The starting design is an 82-residue minibinder directed at a DUF3793 family protein from Spirochaetia. All structures and binding outcomes described here are computational predictions, not measurements.

Target sequence, possibly a single domain of the protein: MLTYYTLRKAVSDELIIRFASPTLAALKVGSLISYRTTDFEALHTTVEQWNIKLNPKGVVVTLLQQKKDLYLMYVHRPNLLEHKLKQKEVQHILCPLGYPICPLADSIEHLMHRLDHEEQFPHEIGLFLGYPASDVQAFIRNKGCDGKCDGCWKVYTDVQQAKKVFAQYKKCTRLYLELHQKGKKLEDLTVQRKHI

Starting binder sequence: SREKVKENIQELAELLRETGDDMAQALLAWLYWKMFANDDDDADDDDLDEFLRELIRLMEEDGFPEDVVRVVKEHRRRVLGR

A model of the two together, with the target as the first chain:
Amino acid sequence: MLTYYTLRKAVSDELIIRFASPTLAALKVGSLISYRTTDFEALHTTVEQWNIKLNPKGVVVTLLQQKKDLYLMYVHRPNLLEHKLKQKEVQHILCPLGYPICPLADSIEHLMHRLDHEEQFPHEIGLFLGYPASDVQAFIRNKGCDGKCDGCWKVYTDVQQAKKVFAQYKKCTRLYLELHQKGKKLEDLTVQRKHI
Amino acid sequence: SREKVKENIQELAELLRETGDDMAQALLAWLYWKMFANDDDDADDDDLDEFLRELIRLMEEDGFPEDVVRVVKEHRRRVLGR
Repeated sequence: MLTYYTLRKAVSDELIIRFASPTLAALKVGSLISYRTTDFEALHTTVEQWNIKLNPKGVVVTLLQQKKDLYLMYVHRPNLLEHKLKQKEVQHILCPLGYPICPLADSIEHLMHRLDHEEQFPHEIGLFLGYPASDVQAFIRNKGCDGKCDGCWKVYTDVQQAKKVFAQYKKCTRLYLELHQKGKKLEDLTVQRKHI
Repeated sequence: SREKVKENIQELAELLRETGDDMAQALLAWLYWKMFANDDDDADDDDLDEFLRELIRLMEEDGFPEDVVRVVKEHRRRVLGR
């Protein structure tokens, strides 16, 4: 029962390992952590400590949103994200939505704004999580047509690849949790990629 | 109760994490903020049901994989008897 892990594991390195190991392993541009706690200061202190440990490895932890006792944290590799956001197809999605071309921090700040203020879910967050631009663009086209998912294009091929990638992420997470339980520290699990 | 509703939503967040689908996690958090942004001291099983039904509706509309949507449907059934 996963409830016991959530309620008993306040703010520890296991949290970021459970939610962000693929990003720690440099397999993924970014990961999200949604976490409920009433101990706001303990979470902020932990995030600061994570950044001290992980920034030298090329990983940044950002609080995207906090409302009441629910936090949405974004763990990402800025070099990988910058490369992703510079792609022409990604810019074609983001520019009409008001995203600045640079700097990266301004793009993340604009995402925070859209998460907080938009009436509809901002599906472009998938680009910040490493989803293919084609998947995100196809969804945006479908919302403009009639609001239903269009299964007529090659989404099925993308779904099969997505399933393989999700399986890879689950395997990475299980391995990292096992290594951590055996004493491997968070920073030692985190792949060092300062420049890409 | 409000605490029980929050516990069930957090449990769902963990179940969705196990799918590996970060979009599902983002959608859950976003909808939680939209529907519980105000004081929810009196949140009850009906409020939880409304949230879970809306989450399922949005996930189906957005074309999330059926196995990911099923996680939410089974969670709703387990915690609310639906």

Helix 2 of the binder supplies much of the interface. Its M23, A26, L27 and W30 gather around target F121, while its Y32 and W33 lie against the strands bearing target Q65 and L70. Helix 1 reaches target F19, R36 and D69, and helix 3 meets target H123 and F139. Each variant is built on and compared with the reference, the best design up to that point.

## Variant 1: Y32I, N38Q, D62A

In the starting binder, Y32 rests on target L70, loop residue N38 makes a backbone hydrogen bond to target K68, and D62 hydrogen-bonds to target H123 beside F139. The triple mutant is predicted to be affinity-reducing and is set aside.

I32 and Q38 preserve the earlier contacts, whereas A62 keeps only target F139. The lost hydrogen bond is the most visible change, but this variant cannot assign the decline to any one mutation.

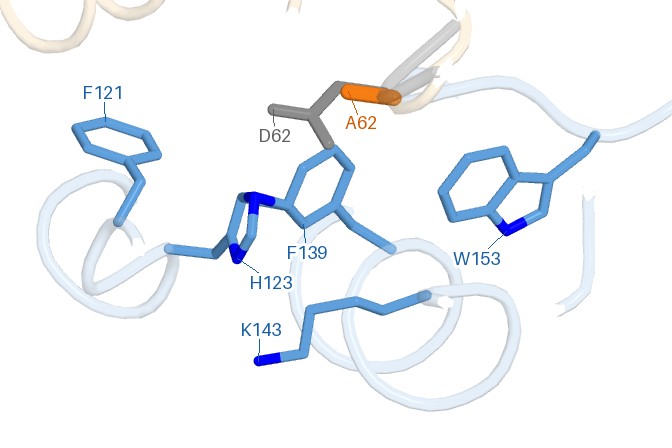
D62A is shown with the old side chain in gray, the new one in orange, and target residues including H123 and F139 in blue. Only one of the repeated predictions is pictured each time, with dashes for its possible hydrogen bonds; the text counts only contacts that most of the models share.

## Variant 2: A13L

Binder A13, on helix 1, only grazes target S34. With leucine here, the binder is predicted to be tighter, and it becomes the reference.

L13 sits firmly against target S34, suggesting that the longer side chain fills spare room between the helix and the target strand.

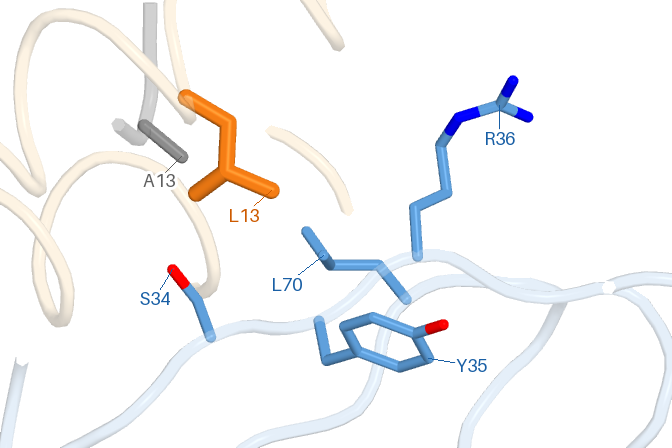
A13L is shown beside target S34, Y35, R36 and L70.

## Variant 3: K6D, Q10Y, W33K

On helix 1, K6 forms a salt bridge with target D69 and Q10 hydrogen-bonds to target R36. On helix 2, W33 lies across target Q65, K67 and L72 and bonds to the L70 backbone. The variant's predicted affinity is higher than that of the reference, and all three mutations are carried forward.

D6 now pairs with target K68, and K33 with target D116 while staying against Q65 and K67. Y10 spreads over target R36, D69 and L70 and hydrogen-bonds to the D69 backbone. Binder E7 gains a salt bridge to target R36, although binder D21, Q25 and Y32 lose hydrogen bonds. Better charge pairing and aromatic packing may both contribute, but their effects cannot be separated.

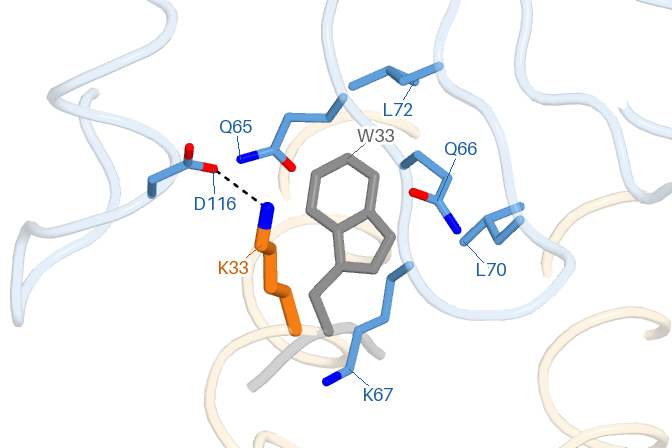
W33K is shown with target Q65, K67, L72 and D116.

## Variant 4: E61K

This mutation reverses the charge of E61, a helix 3 residue paired with target K143. It is classed as affinity-neutral in the prediction and is not retained.

K61 has no stable partner on the target. The original salt bridge appears to add little, as is common for charge pairs exposed to water.

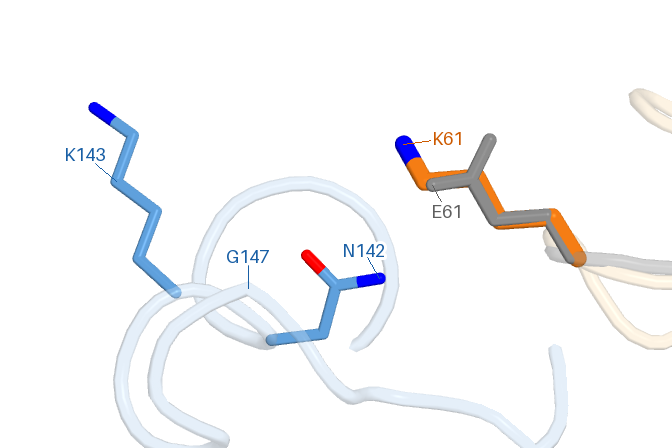
E61K is shown near target N142, K143 and G147.

## Variant 5: L13A

Binder L13, which now touches target S34 and L70, returns to alanine. The modelled binding is tighter, making this variant the reference.

A13 keeps the contact with target L70. Binder D22 gains packing on target S31 and binder Q25 recovers its bond to the target L32 backbone, while binder M23 loses target F139. The preferred size at position 13 seems to depend on its neighbors: with Y10 now against target L70, leucine may crowd a region it previously helped to fill.

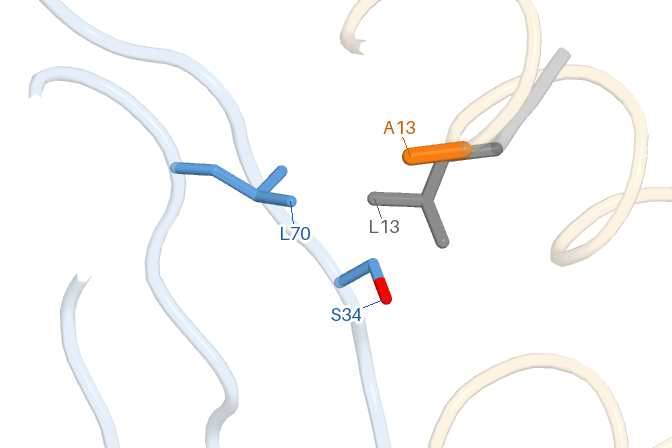
L13A is shown beside target S34 and L70.

## Variant 6: N38H

In the binder loop after helix 2, N38 makes only glancing contact with target K67. Predicted affinity with histidine is about the same, so the reference stands.

H38 is just as marginal, which probably explains the result. A new backbone hydrogen bond from binder D39 to target K68 brings no evident benefit.

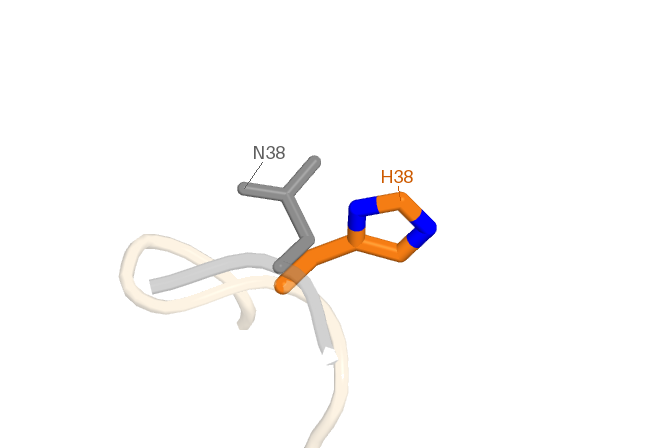
N38H is shown with no target residue near enough to be drawn.

## Variant 7: D62A

Binder D62, which hydrogen-bonds to target H123 and touches F139, is now shortened on its own. The mutation is computed to be affinity-neutral and is not kept.

A62 again loses target H123 and retains F139. The hydrogen bond thus looks dispensable, and the decline in variant 1 more likely involves Y32I, N38Q or the combination, although the background differs.

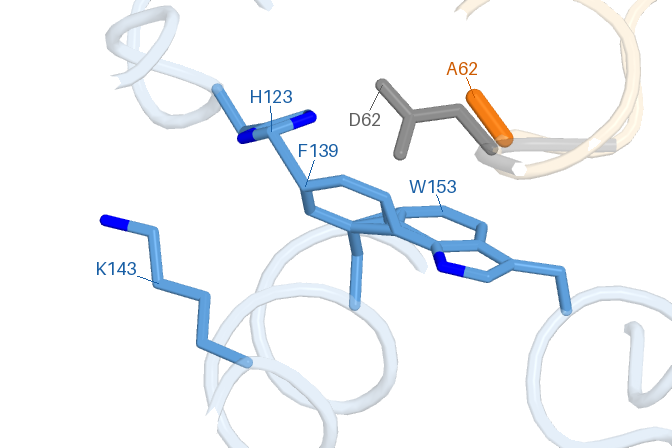
D62A is shown with target H123, F139, K143 and W153.

## Variant 8: D22H

At the start of helix 2, D22 forms a salt bridge with target K28, contacts S31, L32 and L129, and bonds to the L32 backbone. The histidine variant is expected to bind on par with the reference, which is unchanged.

H22 gives up target K28 and L129, and binder Q25 loses its bond to target L32. Histidine preserves the packing on target S31 and L32 and its own backbone bond, which may matter more here than charge.

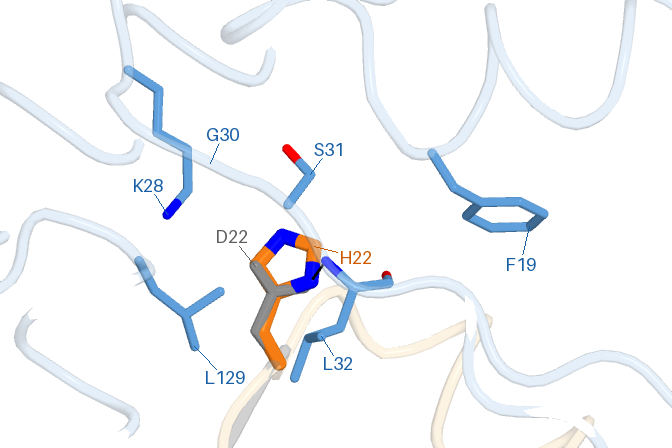
D22H is shown among target K28, S31, L32 and L129.

## Variant 9: M23L

On helix 2, M23 nestles among target F121, I125, G126 and Y131. The leucine variant has much the same computed affinity as the reference, and methionine stays.

L23 contacts target Y131 and W153, and binder P65 gains target C152. Binder A26 loses target I125, and binder Q25 its bond to target L32. The branched side chain seems to trade one set of contacts for another of similar value.

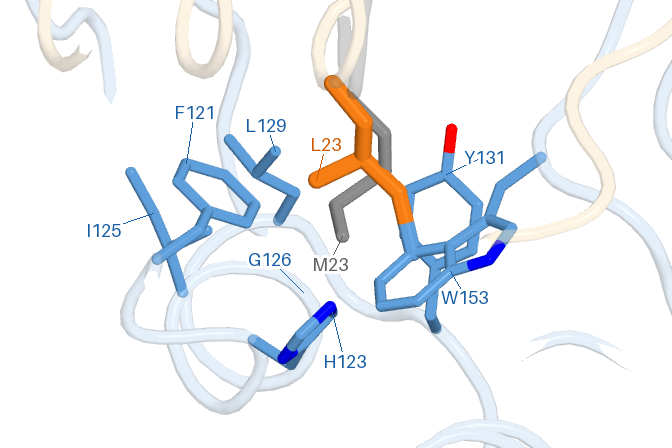
M23L is shown with target F121, I125, Y131 and W153.

## Variant 10: M23V

The same methionine, reaching target F121, I125, G126 and Y131, is replaced by the shorter valine. The prediction classes this mutant as affinity-neutral, and it is not adopted.

V23 holds on to target F121 and Y131, with the same losses at binder Q25 and A26 as in the leucine variant. The site appears to accept several nonpolar shapes.

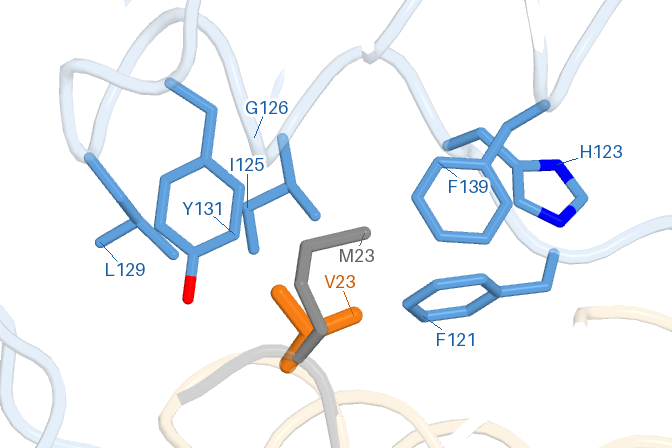
M23V is shown with target F121, I125, G126 and Y131.

## Variant 11: R17Y, Y32Q, N38G

On helix 1, R17 lies against target F19 and hydrogen-bonds to the S34 backbone. Binder Y32 covers target K67 and L70, and binder N38 brushes K67. The variant is predicted to bind far more loosely than the reference and is dropped.

The binder shifts on the target. Y17 touches target F19 and T173 without the S34 bond, Q32 bonds to target S34 while touching L70, and G38 skims target K68. Binder D6 no longer packs against that lysine. Losing the arginine may help unseat the binder, but the other mutations could also contribute.

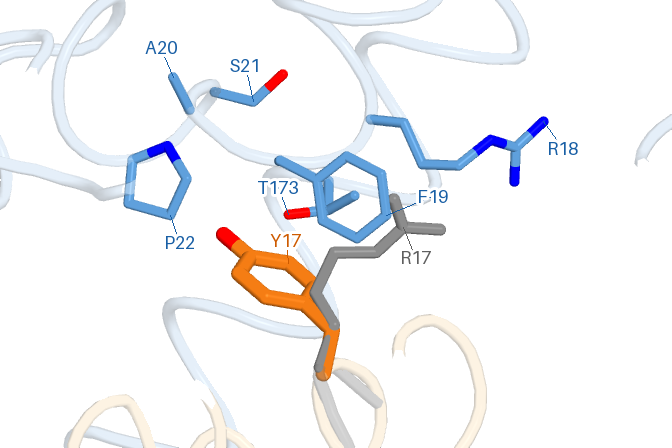
R17Y is shown near target R18, F19 and T173, with the old binder overlaid on the new pose.

## Variant 12: D62V

Valine replaces binder D62, the helix 3 partner of target H123 and F139. Modelled affinity is essentially level with the reference, which remains in place.

Like alanine, V62 touches only target F139, again suggesting that this position needs neither a charge nor a hydrogen bond.

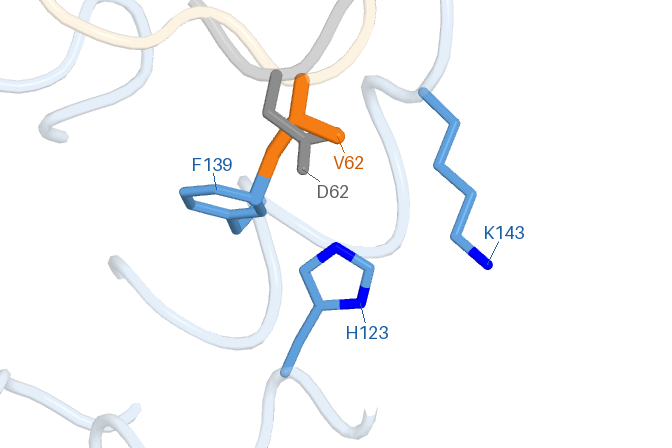
D62V is shown beside target H123, F139 and K143.

## Variant 13: A29W

Binder A29, on helix 2, is just within reach of target Q65 and L72. Tryptophan here is predicted to be affinity-neutral and is not carried forward.

W29 hydrogen-bonds to target S34 and spreads across Q65, Q66, K67, L70, Y71 and L72. Other contacts rearrange: binder K33, for example, gains a bond to target Q65, while binder E7 loses its salt bridge to target R36. There is room for the large ring, but gains and losses may cancel.

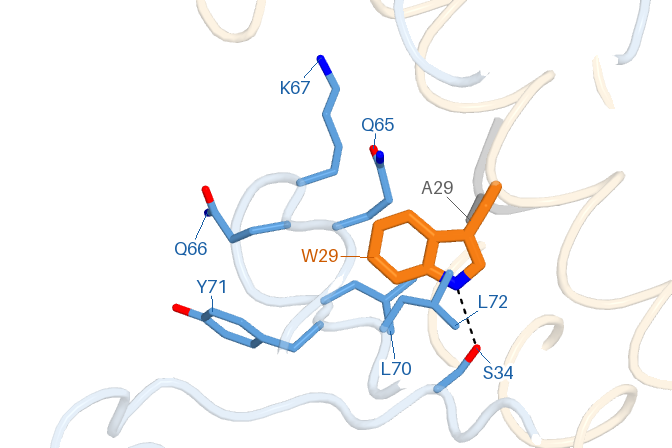
A29W is shown against target S34, Q65, K67, L70 and L72.

## Variant 14: R17W

Binder R17, which contacts target F19 and the S34 backbone, is now mutated alone. Computed binding is far looser than for the reference, so arginine is retained.

W17 packs against target L15, F19 and S34 and still bonds to the S34 backbone, so its own contacts do not explain the drop. Elsewhere, binder A13 loses target L70, binder E18 loses target F19, and binder Q25 loses its bond to target L32. The rigid ring may disturb its neighbors, or the positive charge may matter.

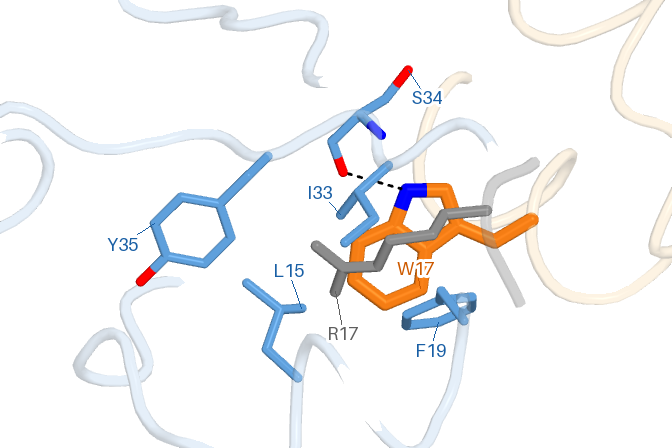
R17W is shown with target L15, F19 and S34.

## Variant 15: E7Q

This mutation removes the charge from E7, on helix 1, which forms a salt bridge with target R36. Predicted affinity is about equal to that of the reference, and glutamate stays.

Q7 hydrogen-bonds to the same arginine, so a neutral polar partner appears sufficient.

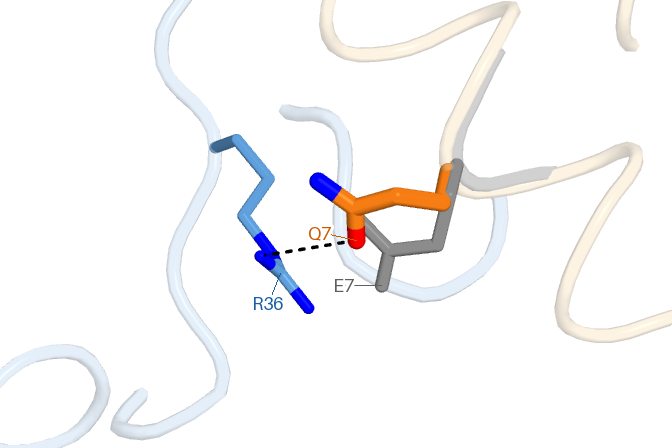
E7Q is shown next to target R36.

## Variant 16: R17S, Q25W, F36D

Binder R17 engages target F19 and S34, and Q25 on helix 2 hydrogen-bonds to target L32 and S34. In the binder loop, F36 makes a backbone bond to target K67. The combination is predicted to be strongly affinity-reducing and is discarded.

The binder changes position. S17 touches target F19 but loses S34, W25 lies on target F19 and L32 and keeps only the L32 backbone bond, and D36 pairs with target R36. Loss of the bonds to target S34 is a plausible factor, though no mutation is isolated.

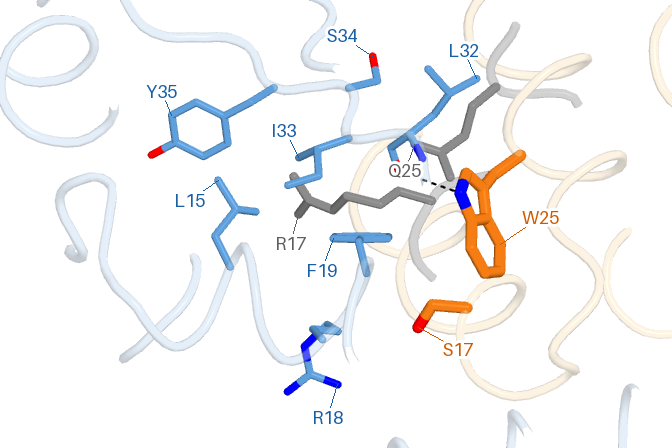
Q25W and R17S are shown with target F19, L32 and S34.

## Variant 17: D62F

An aromatic ring takes the place of binder D62, next to target H123 and F139. Binding is expected to be on par with the reference, and the mutation is not kept.

F62 lacks the hydrogen bond but contacts target F121, H123, F139 and K143. Since aspartate, alanine, valine and phenylalanine fare alike, this position probably contributes little.

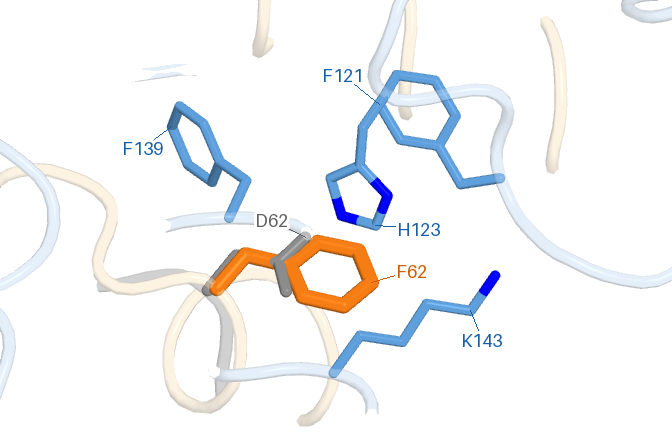
D62F is shown among target F121, H123, F139 and K143.

## Variant 18: L27A

On helix 2, L27 leans on target F121. With alanine, computed affinity is about the same, and the reference is unchanged.

A27 still touches target F121, and binder L58 now meets that ring too, possibly compensating for the smaller side chain.

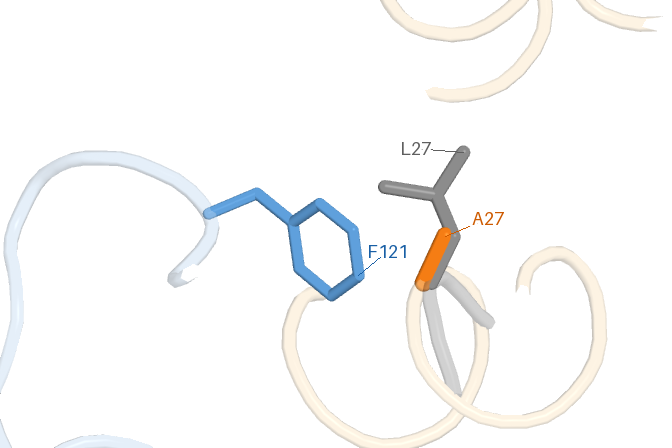
L27A is shown beside target F121.

## The best design and what the target favors

The best design is variant 5, which differs from the start by K6D, Q10Y and W33K. It is predicted to bind far better than the starting design, and its interface is modelled with confidence.

Final binder sequence: SREKVDENIYELAELLRETGDDMAQALLAWLYKKMFANDDDDADDDDLDEFLRELIRLMEEDGFPEDVVRVVKEHRRRVLGR

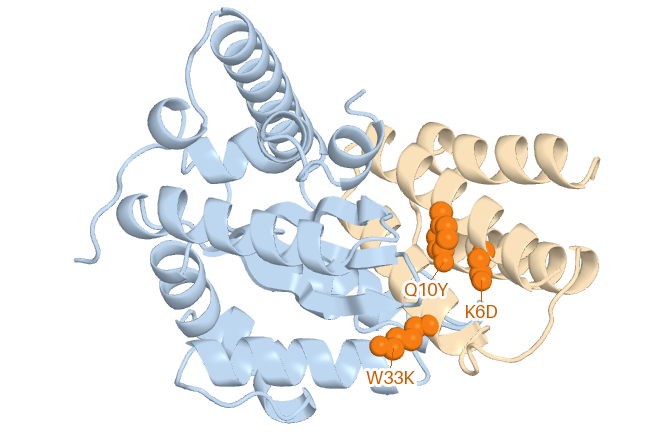
The final complex is shown with the target in pale blue, the binder in pale orange, and side chains that differ from the start as orange spheres.

The predictions favor arginine at binder position 17, against target F19 and the S34 backbone. Every variant that replaces it fares far worse, although only R17W tests it alone. They also favor, as a set, an acid at position 6 near target K68, tyrosine at 10 over target R36 and L70, and lysine at 33 near target D116. Alongside that set, alanine is preferred to leucine at 13.

On helix 2, the favored design presents nonpolar M23, A26, L27 and W30 to target F121, and a polar Q25 to the strand at target L32 and S34. Positions 23 and 27 tolerate smaller nonpolar residues, while 26 and 30 are untested. The single substitutions at binder positions 7, 22, 29, 38, 61 and 62 make little predicted difference, even when they add packing. The predictions argue against a bulky aromatic at 17 and against combined mutations that pull the binder from its position along the target S34 strand.